Side-chain changes in a minibinder against a bacterial cupin

The target was a bacterial cupin type-2 domain-containing protein, possibly a single domain of it, with this sequence: MPDRPSCIRSTSAVAEHTHVYPQSDEPMGPVRRIGKEAGLERLGINIQRLPPGTRSSWPHAEENEEEFVYVVSGHVDAWIDGHLHPMAAGDLAAFPAGTGIAHCFINNTEQEAVLLVGGEAPKAGSRIFYPVNPSRRQDMPEAYWWSDVPQRELGEHDGLPDALRERRR

The starting binder had 75 residues: RKERTLTLDVDASASDDDTIEAIKDKLRKAGVDVDDFEVRPDMWGGFFFKSPDVSVFAYPPSVENGIERIAIVVR

Backbone model:
């Protein structure tokens, strides 16, 4: 049999990276950058692990990059415009570019969750908006802040995992 | 605050360490003192460089034909 071609790969063989926003000590759920490792230039494909009490990112909306998130295993809450929406394995959320729908995914359970995060690879000139983390604006060039994002009503949820909210009280 | 933008092309296969050193070299040639920078990965796959007086953002690259183009913003 021929050797397994390099376009087929085990996701577990791709290194995890844990990221922290500037001026923050909160680690986001670690990410394996599958698409980048495979040389994809127009598609982003990531596996993100969410340990209990972590979230995928700060809540954000993207001007020019479509994104989807599929729950591979476990349970999360999709934070969408300030409201929590439970998701379980097999559920998928998709975000068209330019809508201003702010999102992130929070694991408030006691079990690990795993997400398949996909979409467009980063594009030059794309802008982003953080509706509940305005300090991010100070940590990025003004030209990348989506200042004219479509206005949307926000619910009351602060975007934090429960454990983090309790720790900061 | 006045921002200053530089660009850097690197091989898309370059390691993070090699990319960080190339960014520092570009900054040194532009007159930025990089010896005391705290370097942190940014959420978007780039790097953030900070000292008490200077912030440098190296934003997620666009990749075309195996070349990673990095926007370096000095504030």
């Amino acid at each position: 049999m021929p050797d397994r071609p390099s376009c087929i790969r085990s996701t577990s063989a791709v290194a995890e990276h844990t990221h922290v926003y500037p001026q923050s000590d909160e680690p986001m759920g670690p990410v394996r950058r599958i698409g980048k490792e495979a040389g994809l230039e127009r598609l982003g494909i990531n596996i993100q692990r969410l340990p209990p009490g972590t979230r995928s990112s700060w809540p954000h909306a993207e001007e020019n990059e479509e994104e989807f998130v599929y729950v591979v295993s476990g349970h999360v809450d999709a934070w969408i415009d300030g409201h929590l929406h439970p998701m379980a394995a097999g559920d998928l959320a998709a975000f068209p570019a330019g809508t201003g729908i702010a999102h992130c995914f929070i694991n408030n359970t006691e079990q690990e969750a795993v997400l398949l995060v996909g979409g467009e690879a980063p594009k030059a000139g794309s802008r982003i908006f953080y509706p509940v983390n305005p300090s991010r604006r100070q940590d990025m060039p003004e030209a990348y802040w989506w200042s004219d994002v479509p206005q949307r009503e926000l619910g009351e949820h602060d975007g934090l995992p429960d454990a983090l909210r309790e720790r900061r009280r | 605050r006045k921002e200053r933008t530089l660009t850097l092309d690197v091989d898309a296969s370059a390691s993070d360490d090699d990319t960080i050193e190339a960014i520092k070299d570009k900054l040194r040639k532009a007159g930025v003192d990089v010896d005391d920078f705290e370097v942190r990965p940014d959420m978007w796959g780039g790097f953030f460089f900070k000292s008490p007086d200077v912030s440098v953002f190296a934003y997620p690259p666009s990749v075309e034909n195996g070349i990673e183009r990095i926007a370096i913003v000095v504030r």

Below, a letter joined to a number always means a target residue, while binder residues go by position. The site was mostly loops, including H17 to S24, G39 to E41 and A121 to A124, along with the strand residue R33 and a partly helical stretch from R136 to Y144. All structures were modeled, and every effect on binding was predicted rather than measured.

Mutant 1 changed D to N at position 42, E to G at 64 and E to K at 68. The aspartate had bonded to H19 and paired with R136, while the glutamates had grazed E41 and paired with K36, respectively. The predicted effect was strongly negative. No reliable pose emerged, perhaps because two salt bridges went at once.

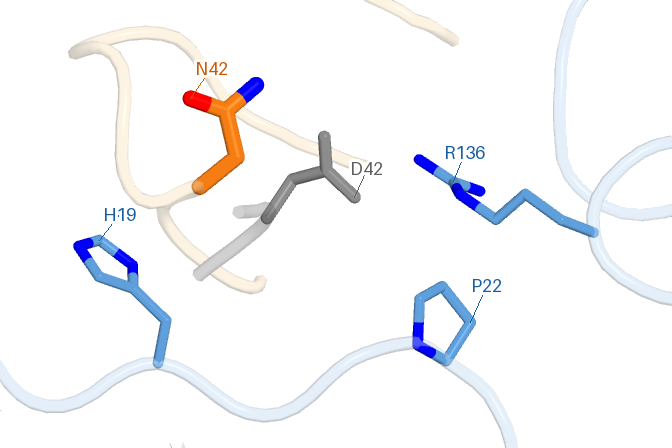
D to N at position 42 near H19 and R136, with the old side chain gray, the new one orange and target residues blue. Each close-up shows one of several predicted models, with close polar atoms joined by dashes; some don't hold up in repeat predictions, and the text doesn't count them.

Mutant 2 changed D to K at position 16, Y to L at 59 and R to E at 75. The aspartate had brushed H17, the tyrosine had rested on M140, P141 and Y144, and the arginine had bonded to the Q138 and M140 backbone. This too had a strongly negative predicted effect. The binder could not be placed with confidence, possibly through a weaker hold around M140.

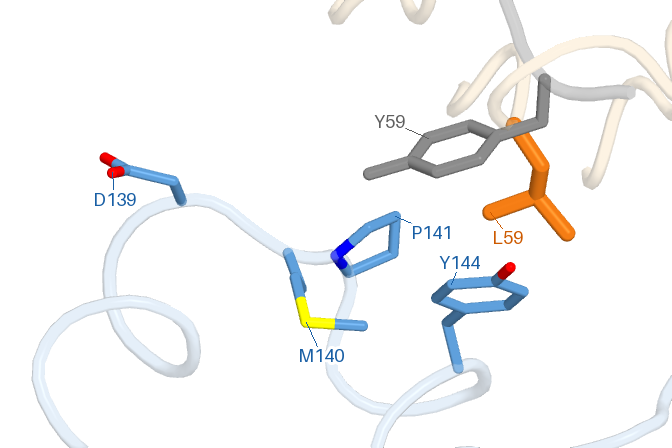
Y to L at position 59, beside M140, P141 and Y144.

Mutant 3 changed P to S at position 41, D to N at 42, P to D at 52 and Y to K at 59. The prolines had made little or no contact, whereas the aspartate had held H19 and R136, and the tyrosine the P141 patch. The predicted effect was positive, making this the running best. The asparagine's backbone bonded to R33, the lysine reached the S126 backbone while lying against Y144, and aspartate 16 gained a salt bridge to R33. These polar links may have outweighed those lost.

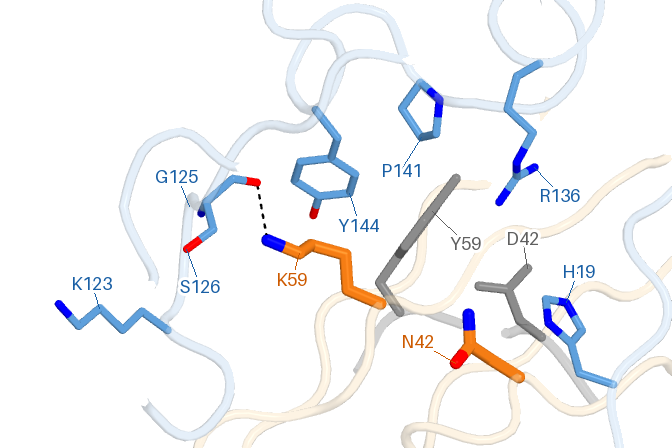
Y to K at position 59 and D to N at 42, with H19, S126, R136 and Y144.

Mutant 4 changed D to P at position 16, K to Q at 50 and V to F at 63. The aspartate had held H17 and R33, the lysine had no steady partner, and the valine had leaned on E41. A strongly negative effect was predicted, with no dependable pose. Proline removed the charge facing R33 and may also have disturbed the binder's helix.

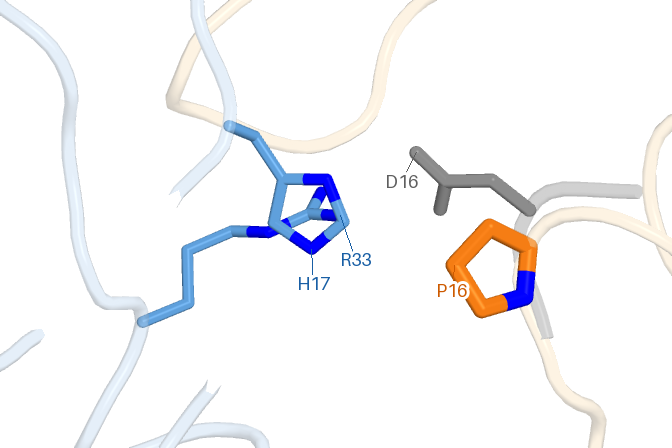
D to P at position 16, near H17 and R33.

Mutant 5 changed A to Y at position 12, P to I at 61 and E to K at 64. The old residues had only skimmed K36, P122 and E41, respectively. With a positive predicted effect, it became the running best. The loop tyrosine lay across K36, G39 and E41 and bonded to the L40 backbone. The strand isoleucine formed a backbone hydrogen bond with A124, plausibly using the amide hydrogen that proline lacks.

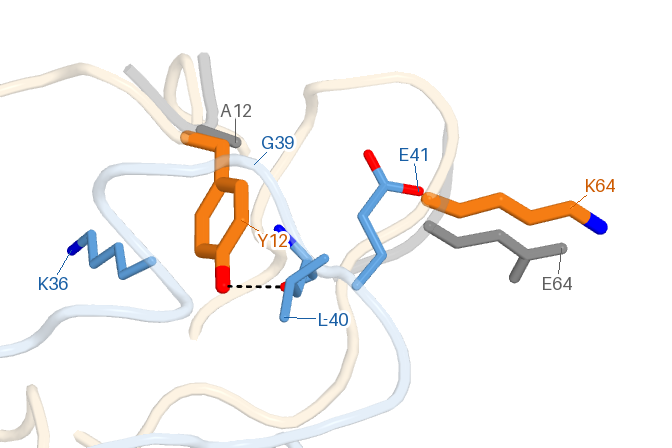
A to Y at position 12 and E to K at 64, with K36, G39, L40 and E41.

Mutant 6 changed K to E at position 59, V to I at 63 and K to V at 64. Lysine 59 had contacted S126 and Y144, and the others had sat by E41. The predicted effect was neutral, so the changes were dropped. Glutamate kept Y144 but lost S126, suggesting that this hydrogen bond was dispensable.

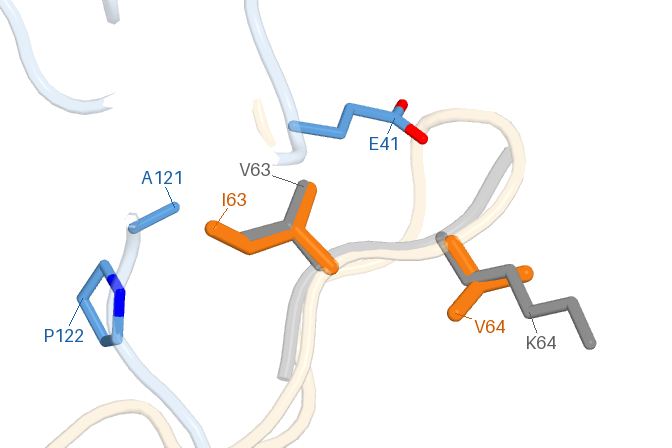
V to I at position 63 and K to V at 64, near E41 and P122.

Mutant 7 changed F to Y at position 48, V to I at 63 and E to A at 68. The phenylalanine had covered P22 and D139, the valine had met E41, and the glutamate now barely reached K36. The prediction was essentially unchanged, and the running best stayed. Tyrosine added a hydrogen bond to D139, perhaps offset by lost packing at positions 43 and 44.

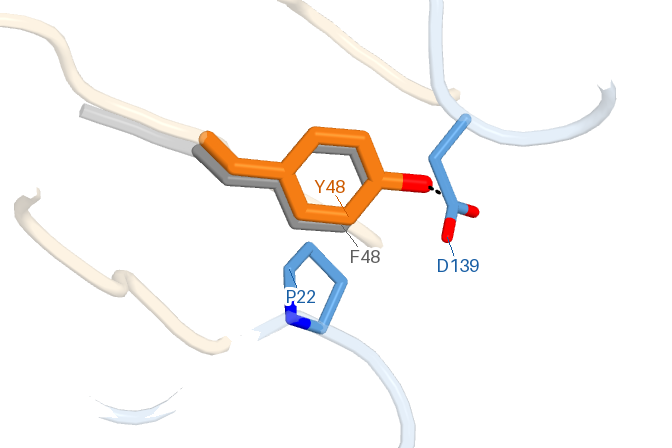
F to Y at position 48, with P22 and D139.

Mutant 8 changed N to D at position 42, M to K at 43, W to F at 44 and I to K at 61. Their partners had included R33, H19, V31 and A124, respectively. The predicted effect was sharply negative. Position 61 kept its contacts, but lysine 43 traded methionine's broad packing for a bond to the S56 backbone, and phenylalanine hardly reached the target. Poorer loop packing was a likely cause.

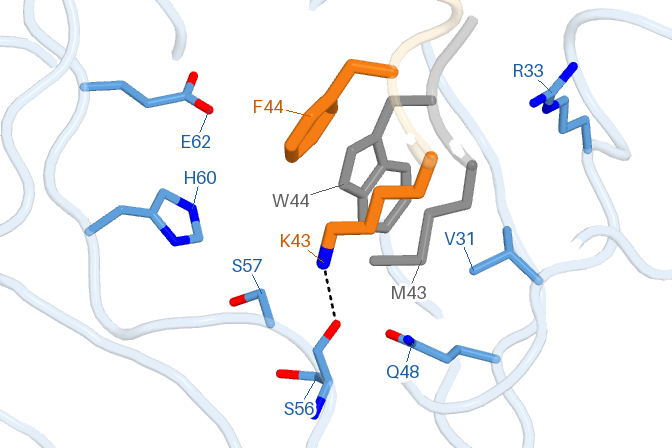
M to K at position 43 and W to F at 44, with V31, R33, S56 and H60.

Mutant 9 changed N to P at position 42, F to W at 57 and V to A at 63. These had contacted R33, the M140, P141 and Y144 patch, and E41, in that order. A neutral predicted effect left the running best in place. Proline settled on Y21 and P22, alanine still met E41, and tryptophan kept the patch while adding R136, so a larger ring apparently fitted.

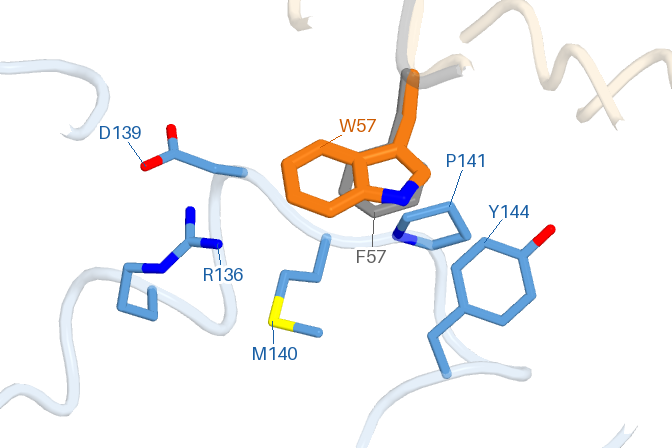
F to W at position 57, with R136, M140, P141 and Y144.

Mutant 10 changed Y to V at position 12, D to N at 16, F to V at 48 and P to V at 60. Tyrosine had spanned K36 to E41, aspartate had paired with R33, phenylalanine had covered P22 and D139, and proline had met P122. The effect was predicted to be strongly negative. Valine preserved the P122 contact but reached less than either ring had, and the R33 salt bridge became a hydrogen bond. Any of these losses could have mattered.

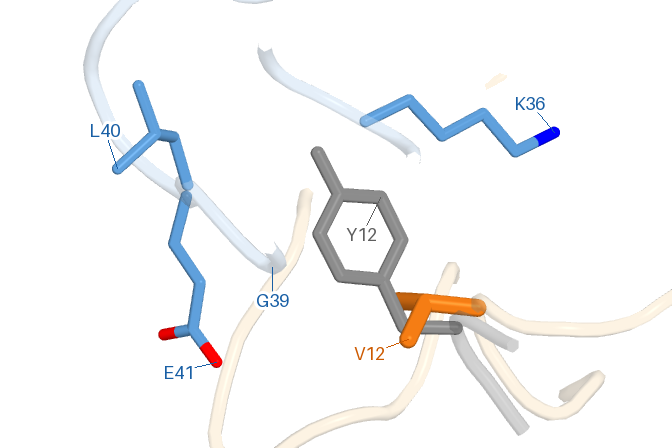
Y to V at position 12, with K36, G39, L40 and E41.

Mutant 11 changed F to E at position 48, V to I at 63 and N to G at 65. The ring had lain on P22 and D139, and the other two had contacted E41. The predicted effect was positive, and all three changes entered the running best. Glutamate formed a salt bridge with R136, the E41 contacts persisted, and positions 40 and 41 gained contacts with H19, Y21 and P22. Charge pairing was a plausible reason, though it was not tested alone.

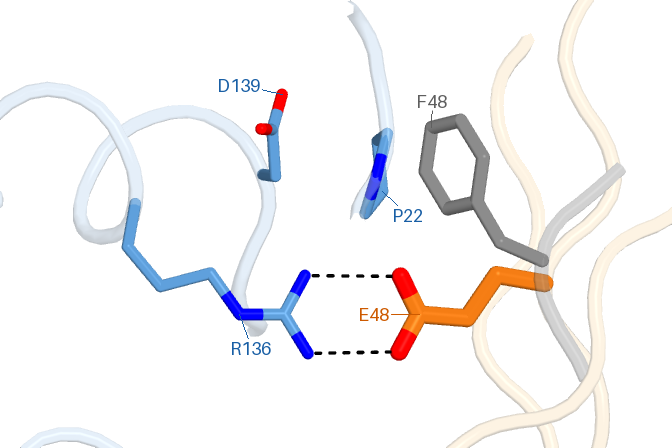
F to E at position 48, with P22, R136 and D139.

Mutant 12 changed E to H at position 48, F to R at 57 and A to L at 71. Glutamate had paired with R136, phenylalanine had covered the P141 patch, and alanine had grazed Y144. Here the predicted effect was strongly negative, and the pose was uncertain. Removing the salt bridge while putting a charge on a hydrophobic patch probably contributed.

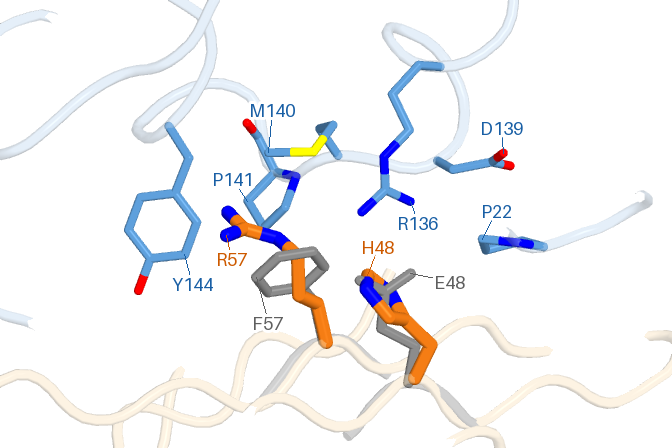
F to R at position 57 and E to H at 48, overlaid on the earlier pose near R136, M140, P141 and Y144.

Mutant 13 changed R to Y at position 40, W to K at 44, K to F at 50 and R to Y at 75. Arginine 40 had gripped the Y21 loop, tryptophan now sat on P122, I128 and M140, and the other two had bonded to D139. The predicted effect was about nil, and nothing was carried forward. Lysine 44 paired with E62 and E65, while the new rings lay around P22 and D139 to P141. Gains and losses seemingly canceled.

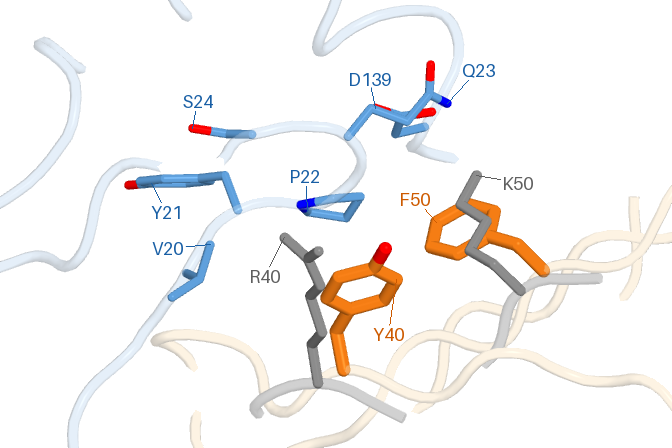
R to Y at position 40 and K to F at 50, with Y21, P22, S24 and D139.

Mutant 14 changed N to Y at position 42, M to I at 43, K to Q at 50 and V to L at 73. Asparagine had brushed H19, methionine had lain on Y21 and H60, lysine had paired with D139, and valine had met P141. The prediction showed a large negative effect. Tyrosine and leucine added contacts, but isoleucine shifted to V31, the D139 salt bridge vanished, and position 12 lost its bond to L40. The added bulk may have displaced the binder.

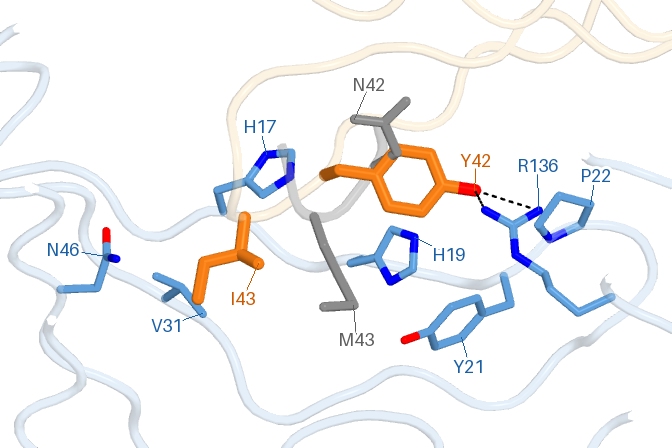
M to I at position 43 and N to Y at 42, with H19, Y21, V31 and R136.

Mutant 15 changed S to P at position 41, W to F at 44 and I to V at 63. Serine's backbone had bonded to H19, tryptophan had covered P122, I128 and M140, and isoleucine had met E41. The predicted effect was negative. The H19 and E41 contacts survived, but the smaller ring lost P122 and arginine 40 no longer lay against Y21 and P22, suggesting a looser fit.

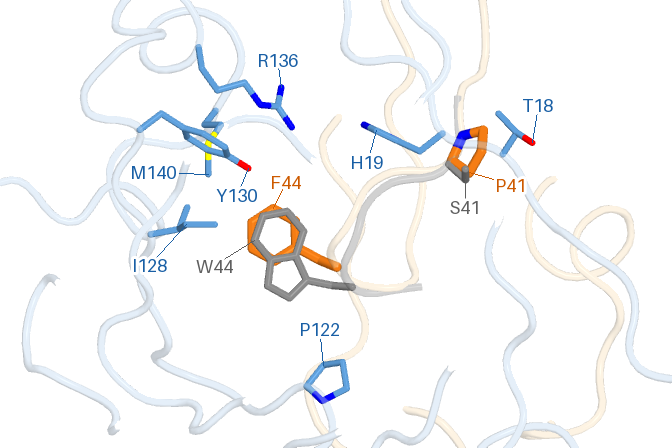
W to F at position 44 and S to P at 41, with H19, P122, I128 and M140.

Mutant 16 changed E to L at position 3, R to D at 40, I to V at 61 and G to Y at 65. Glutamate had contacted P141 and E142, arginine had bonded to the Y21 and S24 backbone, and the others had held A124 and E41. Its predicted effect was strongly negative. Positions 61 and 65 kept their backbone bonds, but leucine found no steady partner and aspartate kept only P22, making those two changes the likelier causes.

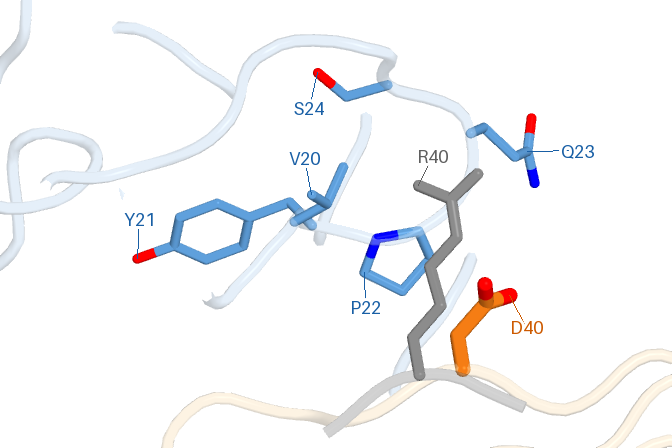
R to D at position 40, beside V20 to S24.

The best design overall was mutant 11, which also carried the changes of mutants 3 and 5 and was predicted to be far better than the start: RKERTLTLDVDYSASDDDTIEAIKDKLRKAGVDVDDFEVRSNMWGGFEFKSDDVSVFAKPISIKGGIERIAIVVR

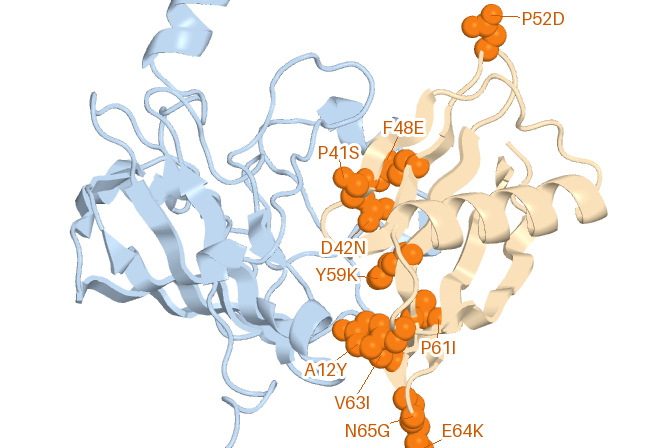
The final complex, with the target pale blue, the binder pale orange and side chains differing from the start as orange spheres.

Because changes always came in groups, preferences at single positions remained inferences. The predictions favored tyrosine at position 12 against K36 to E41, methionine at 43, tryptophan at 44, and an aromatic ring at 57 over M140, P141 and Y144. They also favored acids at 16 and 48, facing R33 and R136, and keeping glutamate at 3. Arginine at 40 and 75 and lysine at 50 supplied polar links, although rings there, together with lysine at 44, did about as well. Positions 61 and 65 bonded through their backbones with varied side chains, and 63 accepted small or branched aliphatic ones. The predictions disfavored designs that shrank the ring at 12 or 44, removed the acid at 16, replaced methionine 43, or put an acid at 40 or arginine at 57.